Designing a minibinder for a bacterial nucleoside diphosphate kinase regulator

A histidine sits beside a proline in one of this target's helices, offering a side chain that can both pack against neighbors and form hydrogen bonds. The target is a bacterial regulator of nucleoside diphosphate kinase, and our binder is a 91-residue miniprotein.

Target sequence: MNARSIIVTEKDLGRLSALLRAQGEASGLDQEHLHDLQGELKRAVVVDAEDVPAGVVTMHSRVRVQDVATGESWTYTLVFPHDADIASGRLSVLAPLGTALLGYREGDEIEWRMPGGVRRVRILEVTRDVPGAKSTQATTAASEPAGSTEPSLPA

Starting binder: SPPLFNVVIIIEDDDDVDAKAIEVKLGETESLTMEVDGKEVDVEVTLDRDDDGNLKVTLKLDFDGKIIEKEFTIKSYDPLFNRPFAAAFLN

Predicted structure:
Amino acid sequence: MNARSIIVTEKDLGRLSALLRAQGEASGLDQEHLHDLQGELKRAVVVDAEDVPAGVVTMHSRVRVQDVATGESWTYTLVFPHDADIASGRLSVLAPLGTALLGYREGDEIEWRMPGGVRRVRILEVTRDVPGAKSTQATTAASEPAGSTEPSLPA
Amino acid sequence: SPPLFNVVIIIEDDDDVDAKAIEVKLGETESLTMEVDGKEVDVEVTLDRDDDGNLKVTLKLDFDGKIIEKEFTIKSYDPLFNRPFAAAFLN
């Protein structure tokens, strides 16, 4: 087992674990990135929200990332699936890029698995939007690159 | 036959969460029971398309006699990267 221990809050661990369990019951966890996330959550370093180190990607973090090869960058807010809207910059935590970002830190490089191959992505900046708005359904958009449909889709 | 989707439902009350998945055919309604804080929640899930062709999930909850109804539009649906989801926060 070679995976780094990611950092997650206790509340987010509960929510994500429930989501992944439900996802696995519905259709099996055939998608490699979801299986990997489930394993990461089982061995995560669990902290209270106030103890999350600066620069760690958590739920509802605003994250600027850069494709290492091209230098192109994007900003996403990491959200639960029901709030996802890539046109508004809200990236589902269960999408391939979302699962790769959760619990990592500014300066980390991660692998983004796509149908056309693997991209290396660097986490440039993480802004944490505290106070953990668990009731948020939608919606307030930061503008994001309109040309990208989803981070994990080929052009 | 109408397309079949796996819809993931999450219900949360402050410190308790339940999540379940249910298969729903486009244009149809399915029912399930979920539980938070030891109380049953009766859930109806309807899957349709809106006037723009996006998937729409309508969630109707019966929580201790209180009826809650919410709609979710799933834009840019791609089965490789997202699932139809609906969520209700009961607090």

Every structure and every change in binding here comes from a prediction model, not from an experiment. Each candidate is made from the best design so far, the reference, and compared with it. We begin with the starting binder, which the model cannot place on the target with confidence.

1. The A19L variant is predicted to be a worse binder than the reference. Leucine adds hydrophobic bulk to the binder's second strand, but neither version settles into a reliable pose, so there are no contacts to explain the drop.

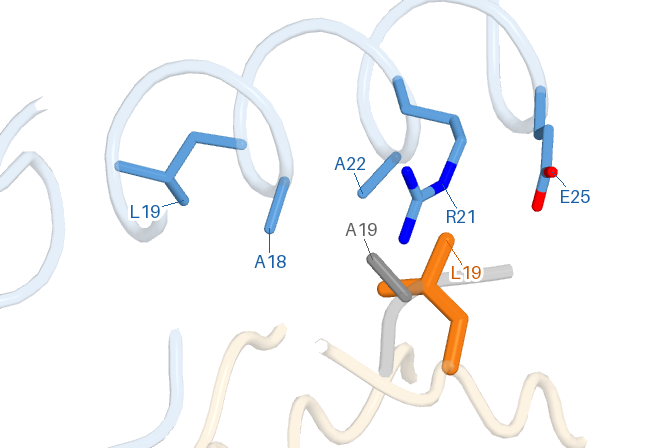
A19L near target A18, L19, R21 and A22, with the old side chain in gray, the new one in orange and target residues in blue. These views use one predicted model apiece and draw its polar contacts as dashes; some don't hold up in repeat predictions, and the text doesn't count them.

2. Following A19D, the binder is expected to hold the target less tightly. The same position now carries a negative charge, and the pose remains uncertain. Neither a larger hydrophobic group nor an acid improves on alanine here.

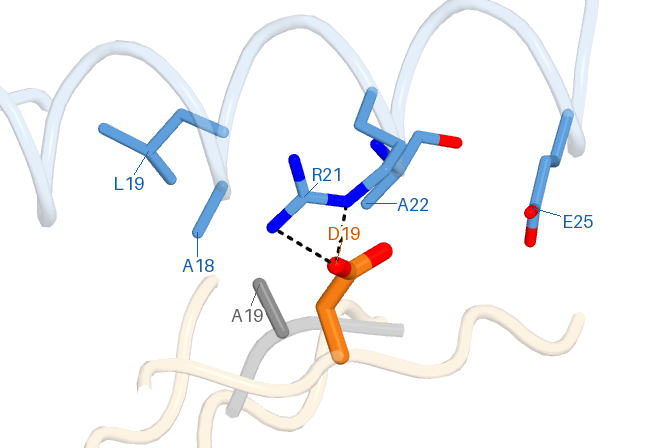
A19D near target A18, L19, R21 and A22.

3. F89A modifies the binder's seventh strand, and predicted affinity falls. The mutation trades an aromatic ring for a methyl group. Losing a potential packing surface could matter, though without a trustworthy pose that is a guess.

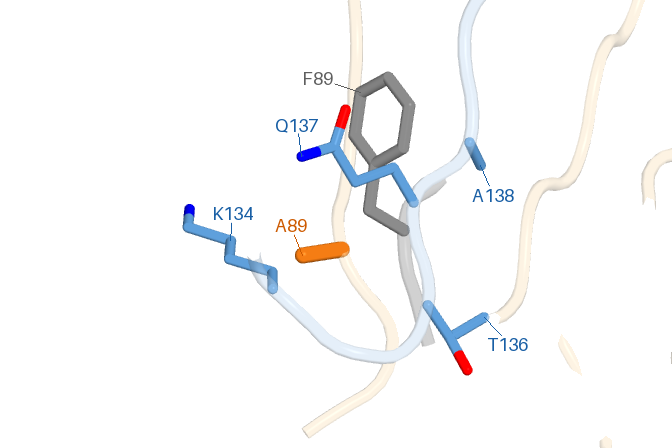
F89A near target K134, T136, Q137 and A138, with the old binder laid onto the new pose.

4. With F89E, the binder may well bind less avidly, according to the model. Again there is no dependable pose. Both a small residue and a charged one fare worse than phenylalanine, which suggests that its bulk and hydrophobicity are useful.

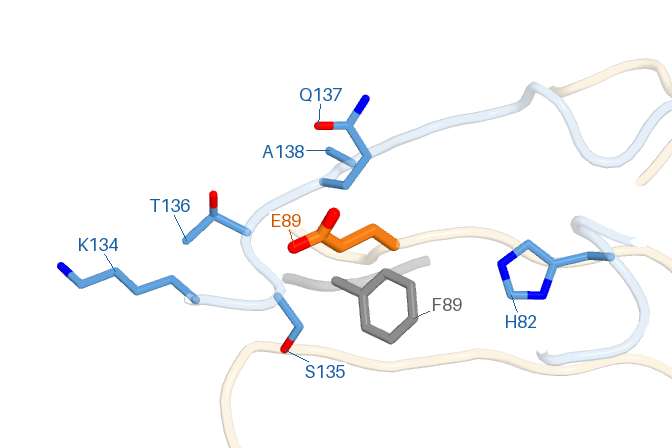
F89E near target H82 and the stretch from K134 to A138.

5. Versus the reference, V8I/F85H is predicted to be the stronger binder, and a confident pose appears. In the binder's first strand, I8 rests against target A22, while H85 in the seventh lies against target P81. Isoleucine extends valine's hydrophobic reach, and histidine keeps a flat ring suited to a proline while being more polar than phenylalanine. The mutations arrive together, so neither can take the credit alone. Both carry forward in the new reference.

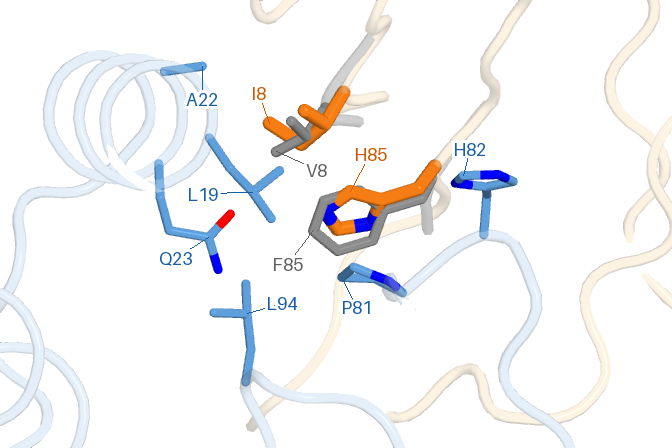
V8I/F85H with target L19, A22, Q23, P81, H82 and L94.

6. The Y77S variant comes out as a worse binder than the reference in the prediction. Y77 lies in a binder loop and makes no lasting contact with the target, yet with serine there the pose becomes uncertain. The ring may support the loop's shape, but the contacts give no direct explanation.

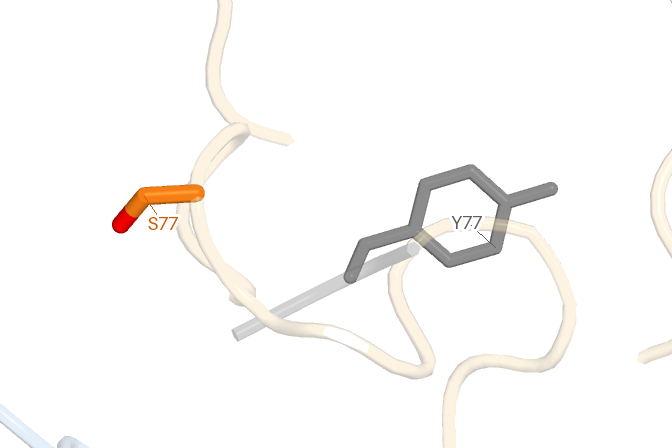
Y77S laid onto the earlier design's pose, with no target residue close enough to draw.

7. Following A19V/A87M, the binder is expected to bind far less tightly. In the reference, binder A19 fits against target A18, and binder A87, in the seventh strand, against target H82. With both enlarged, the model can no longer place the binder reliably. Alanine lets a strand approach closely, so crowding is a plausible cause, though either mutation or both could be responsible.

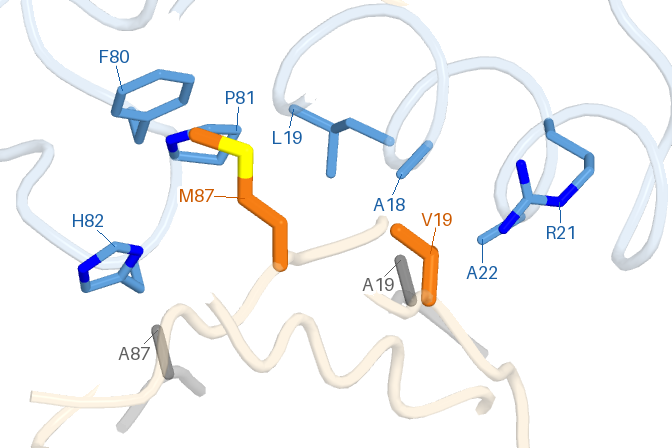
A19V/A87M laid onto the earlier design's pose, near target A18, L19, P81 and H82.

8. E12R/F81W alters the binder's first strand and a loop, and computed affinity falls sharply. Binder E12 had packed against target R15 and formed a salt bridge with it, while binder F81 had leaned on target Q31. The variant has no convincing pose. Arginine would put like charges face to face, and tryptophan needs more room than phenylalanine, but this candidate cannot separate the effects.

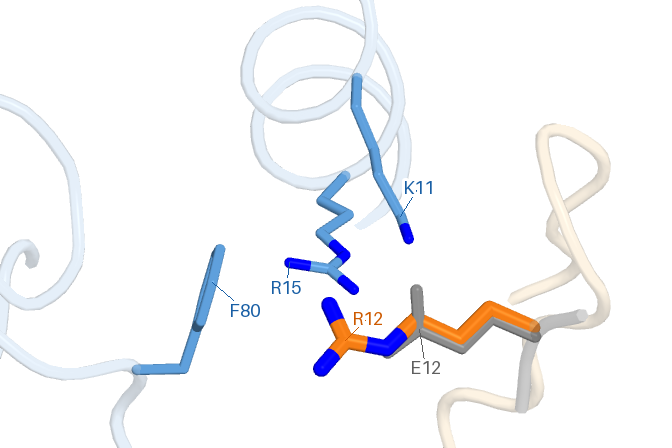
The E12R mutation laid onto the earlier design's pose, near target K11, R15 and F80.

9. With L80Y, the model suggests the binder may well bind much as before. L80, in a binder loop, hydrogen-bonds to target Q31 through its backbone, whereas Y80 packs against target P96 and P115. Aromatic rings sit well on prolines, but the exchange brings no clear gain, and the reference keeps its leucine.

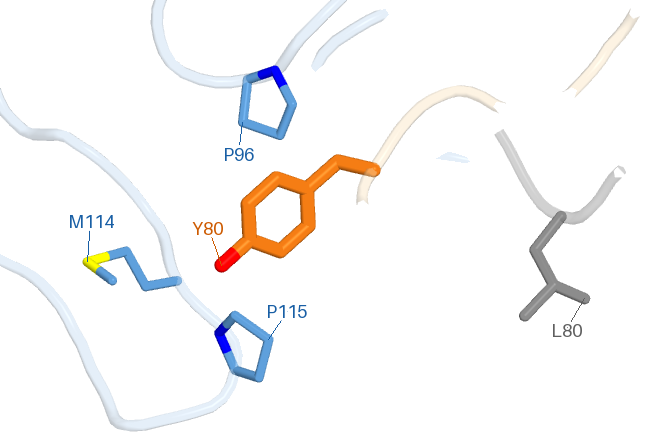
L80Y near target P96, M114 and P115, with the old binder laid onto the new pose.

10. Versus the reference, F72Q is predicted to be a much stronger binder. F72, in the binder's sixth strand, only grazes target H82. Glutamine's amide does something a phenyl ring cannot, forming a hydrogen bond to that residue's backbone. The pose also shifts: binder S76 makes a backbone-to-backbone hydrogen bond with target A84 and bonds to the backbone of target I86, and binder A19 meets target L19. In exchange, binder E12 stops packing on target R15, and binder A21 leaves target A26. The new hydrogen bonds probably outweigh those losses by fixing the binder's alignment. This candidate becomes the reference.

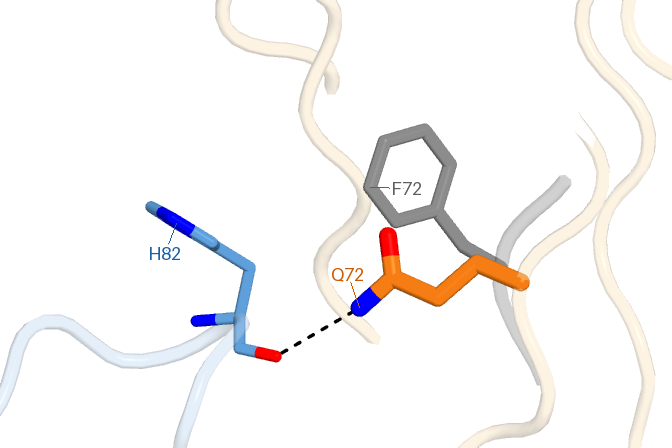
F72Q beside target H82.

11. The E23K variant is a far worse binder than the reference in the model. E23, in the binder's second strand, has no persistent target contact, and lysine merely brushes target A26. The charge reversal comes with a changed pose, in which binder I8, A21 and F81 pick up packing on target A22, A26 and A95, respectively. However, binder A19 leaves target L19, binder K75 leaves target D85, and the backbone bond between binder S76 and target A84 breaks. The added packing appears to be a poor substitute.

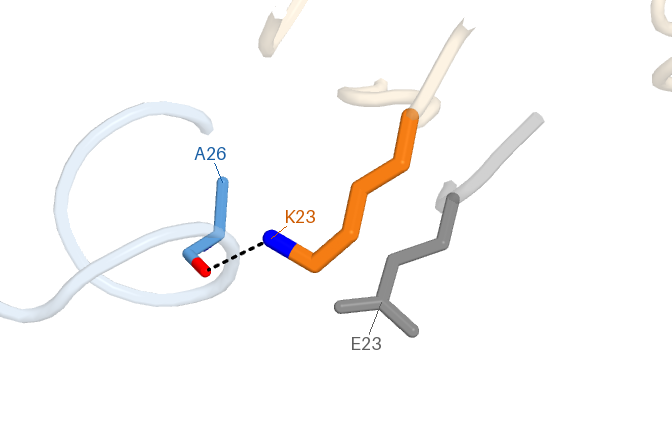
E23K beside target A26.

12. Following D78N, the binder is expected to bind less tightly. This loop mutation removes a charge while keeping nearly the same shape, and neither side chain steadily touches the target. Still, the pose moves: binder I8 gains packing on target A22, while binder A19 loses target L19 and binder S76 loses its backbone bond to target A84. The aspartate may help position the loop that carries S76.

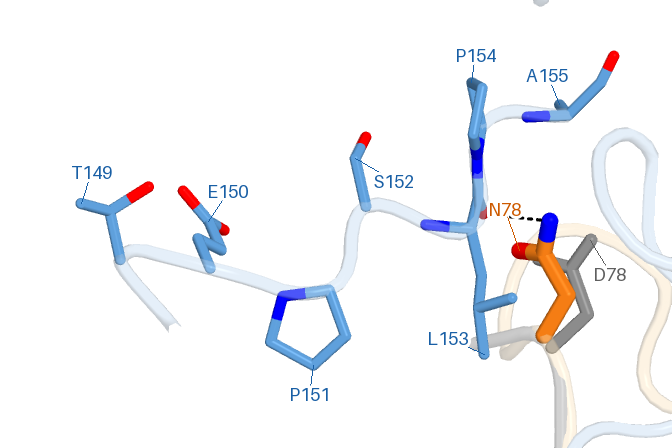
D78N near the target's tail, T149 to A155.

13. Y77S now modifies the reference containing Q72, and predicted affinity falls steeply. As before, the tyrosine has no regular target partner, and serine finds none either. In the shifted pose, binder I8 and A21 pack on target A22 and A26, but binder K75 comes away from target D85, and binder S76 loses both its packing and its backbone bond with target A84. A setback in both backgrounds strengthens the idea that Y77 braces its neighbors.

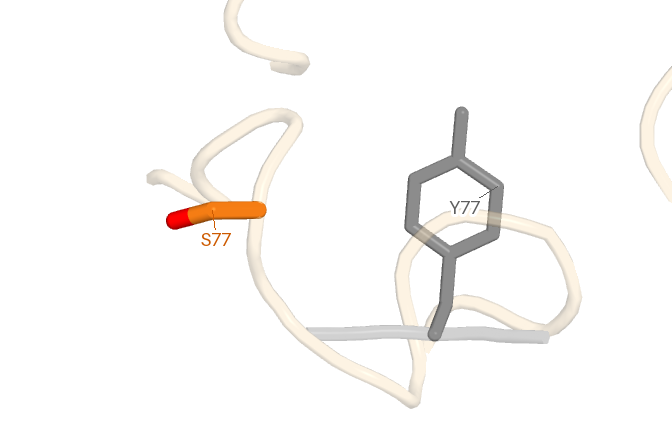
Y77S with the old binder laid onto the new pose and no target residue close enough to draw.

14. With A86P, the binder may well bind far less avidly, the model indicates. Binder A86 makes only glancing contact with target H82, and the proline variant has no reliable pose. Proline lacks a backbone NH and fits poorly within a strand, so it probably distorts the segment carrying binder H85, A87 and F89.

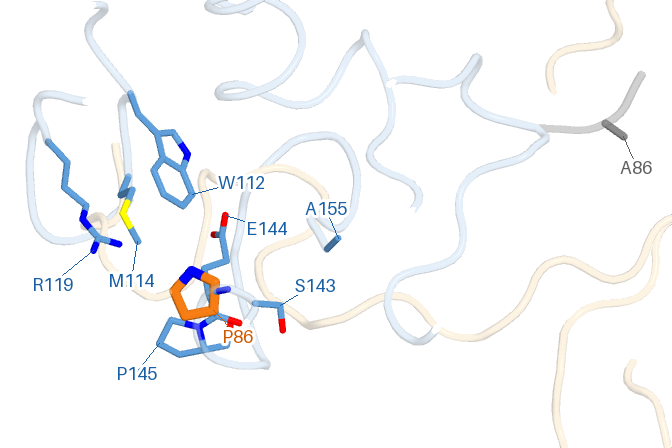
A86P laid onto the earlier design's pose, with target W112, M114, R119 and S143 to P145.

15. Versus the reference, E12A is probably the weaker binder, as modelled. Binder E12 forms salt bridges with target K11 and R15, while alanine can only pack against R15. The binder shifts, so that its D14 pairs with target K11, its D13 backbone bonds to target R15, and its V17 packs there too. Meanwhile, binder S76 loses its hydrogen bonds to target A84 and I86, and binder A19 slips off target L19. This single mutation supports the view that the basic patch favors an acid at position 12.

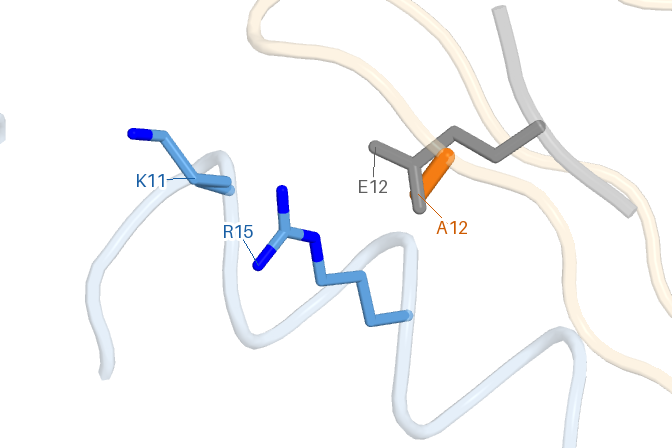
E12A beside target K11 and R15.

16. The I10M variant is predicted to be a better binder than the reference. I10, in the binder's first strand, packs against target L19. Methionine keeps that contact and also reaches target R15, and as the pose adjusts, binder E12 packs against target K11. A longer, flexible, unbranched side chain seems well suited to spanning the leucine and the hydrocarbon stem of the arginine. M10 joins the reference.

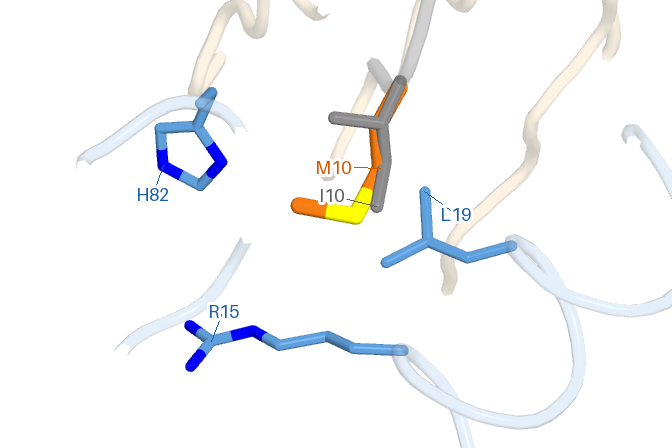
I10M with target R15, L19 and H82.

17. Following L80V, the binder is expected to bind about as tightly as the reference. In this pose, neither leucine nor valine at the loop position keeps in contact with the target. Binder E12 loses its packing on target K11, at little apparent cost. Together with L80Y, this suggests a tolerant position, and leucine stays.

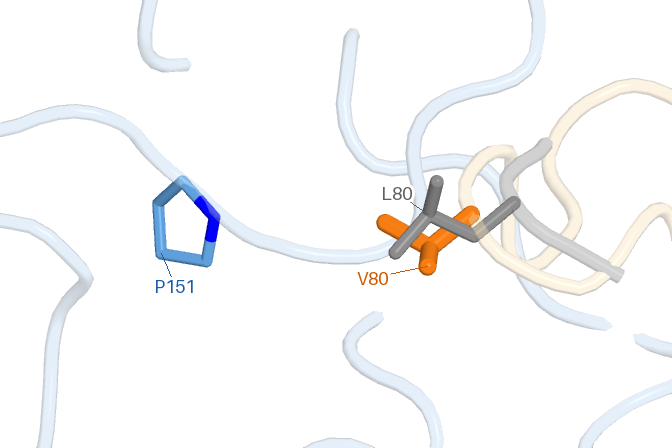
L80V near target P151.

The best design overall is candidate 16, which carries V8I/I10M/F72Q/F85H. It has a confidently modelled interface and is predicted to bind far better than the starting binder.

Final binder: SPPLFNVIIMIEDDDDVDAKAIEVKLGETESLTMEVDGKEVDVEVTLDRDDDGNLKVTLKLDFDGKIIEKEQTIKSYDPLFNRPHAAAFLN

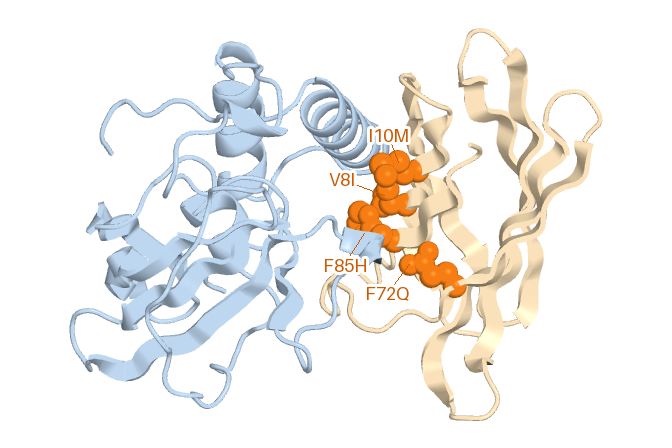
The final complex, with the target in pale blue, the binder in pale orange and the side chains that differ from the start as orange spheres.

So what does this target want? Around target H82, the predictions favor close packing combined with backbone hydrogen bonds. Binder H85 lies against target P81 and H82, while the small A87 and aromatic F89 also pack on H82. Glutamine at binder position 72 reaches that histidine's backbone. Next door, binder S76 bonds to target A84 and I86, and binder K75 rests on target D85. The bond to A84 is lost in every weaker variant that still has a clear pose, so it looks worth protecting.

Along the target helix from K11 to Q23, the predictions favor acids facing the basic residues and hydrophobic groups between them. Binder E12 pairs with target R15, and binder D18 with target R21. A flexible M10 covers target R15 and L19, with binder V17 and a small A19 packing around target A18. Binder R83 and F81 extend the interface to target Q23, S27 and Q31. Binder I8 has no steady contact in the final pose, and its own contribution remains unknown.

The predictions argue against proline at binder position 86, against removing the acid at 12 or the ring at 89, and against enlarging 19 and 87 together. They also favor keeping binder E23, Y77 and D78, which seem to maintain the pose without steadily touching the target. Position 80 appears to have room for variation, accepting either tyrosine or valine with little predicted change.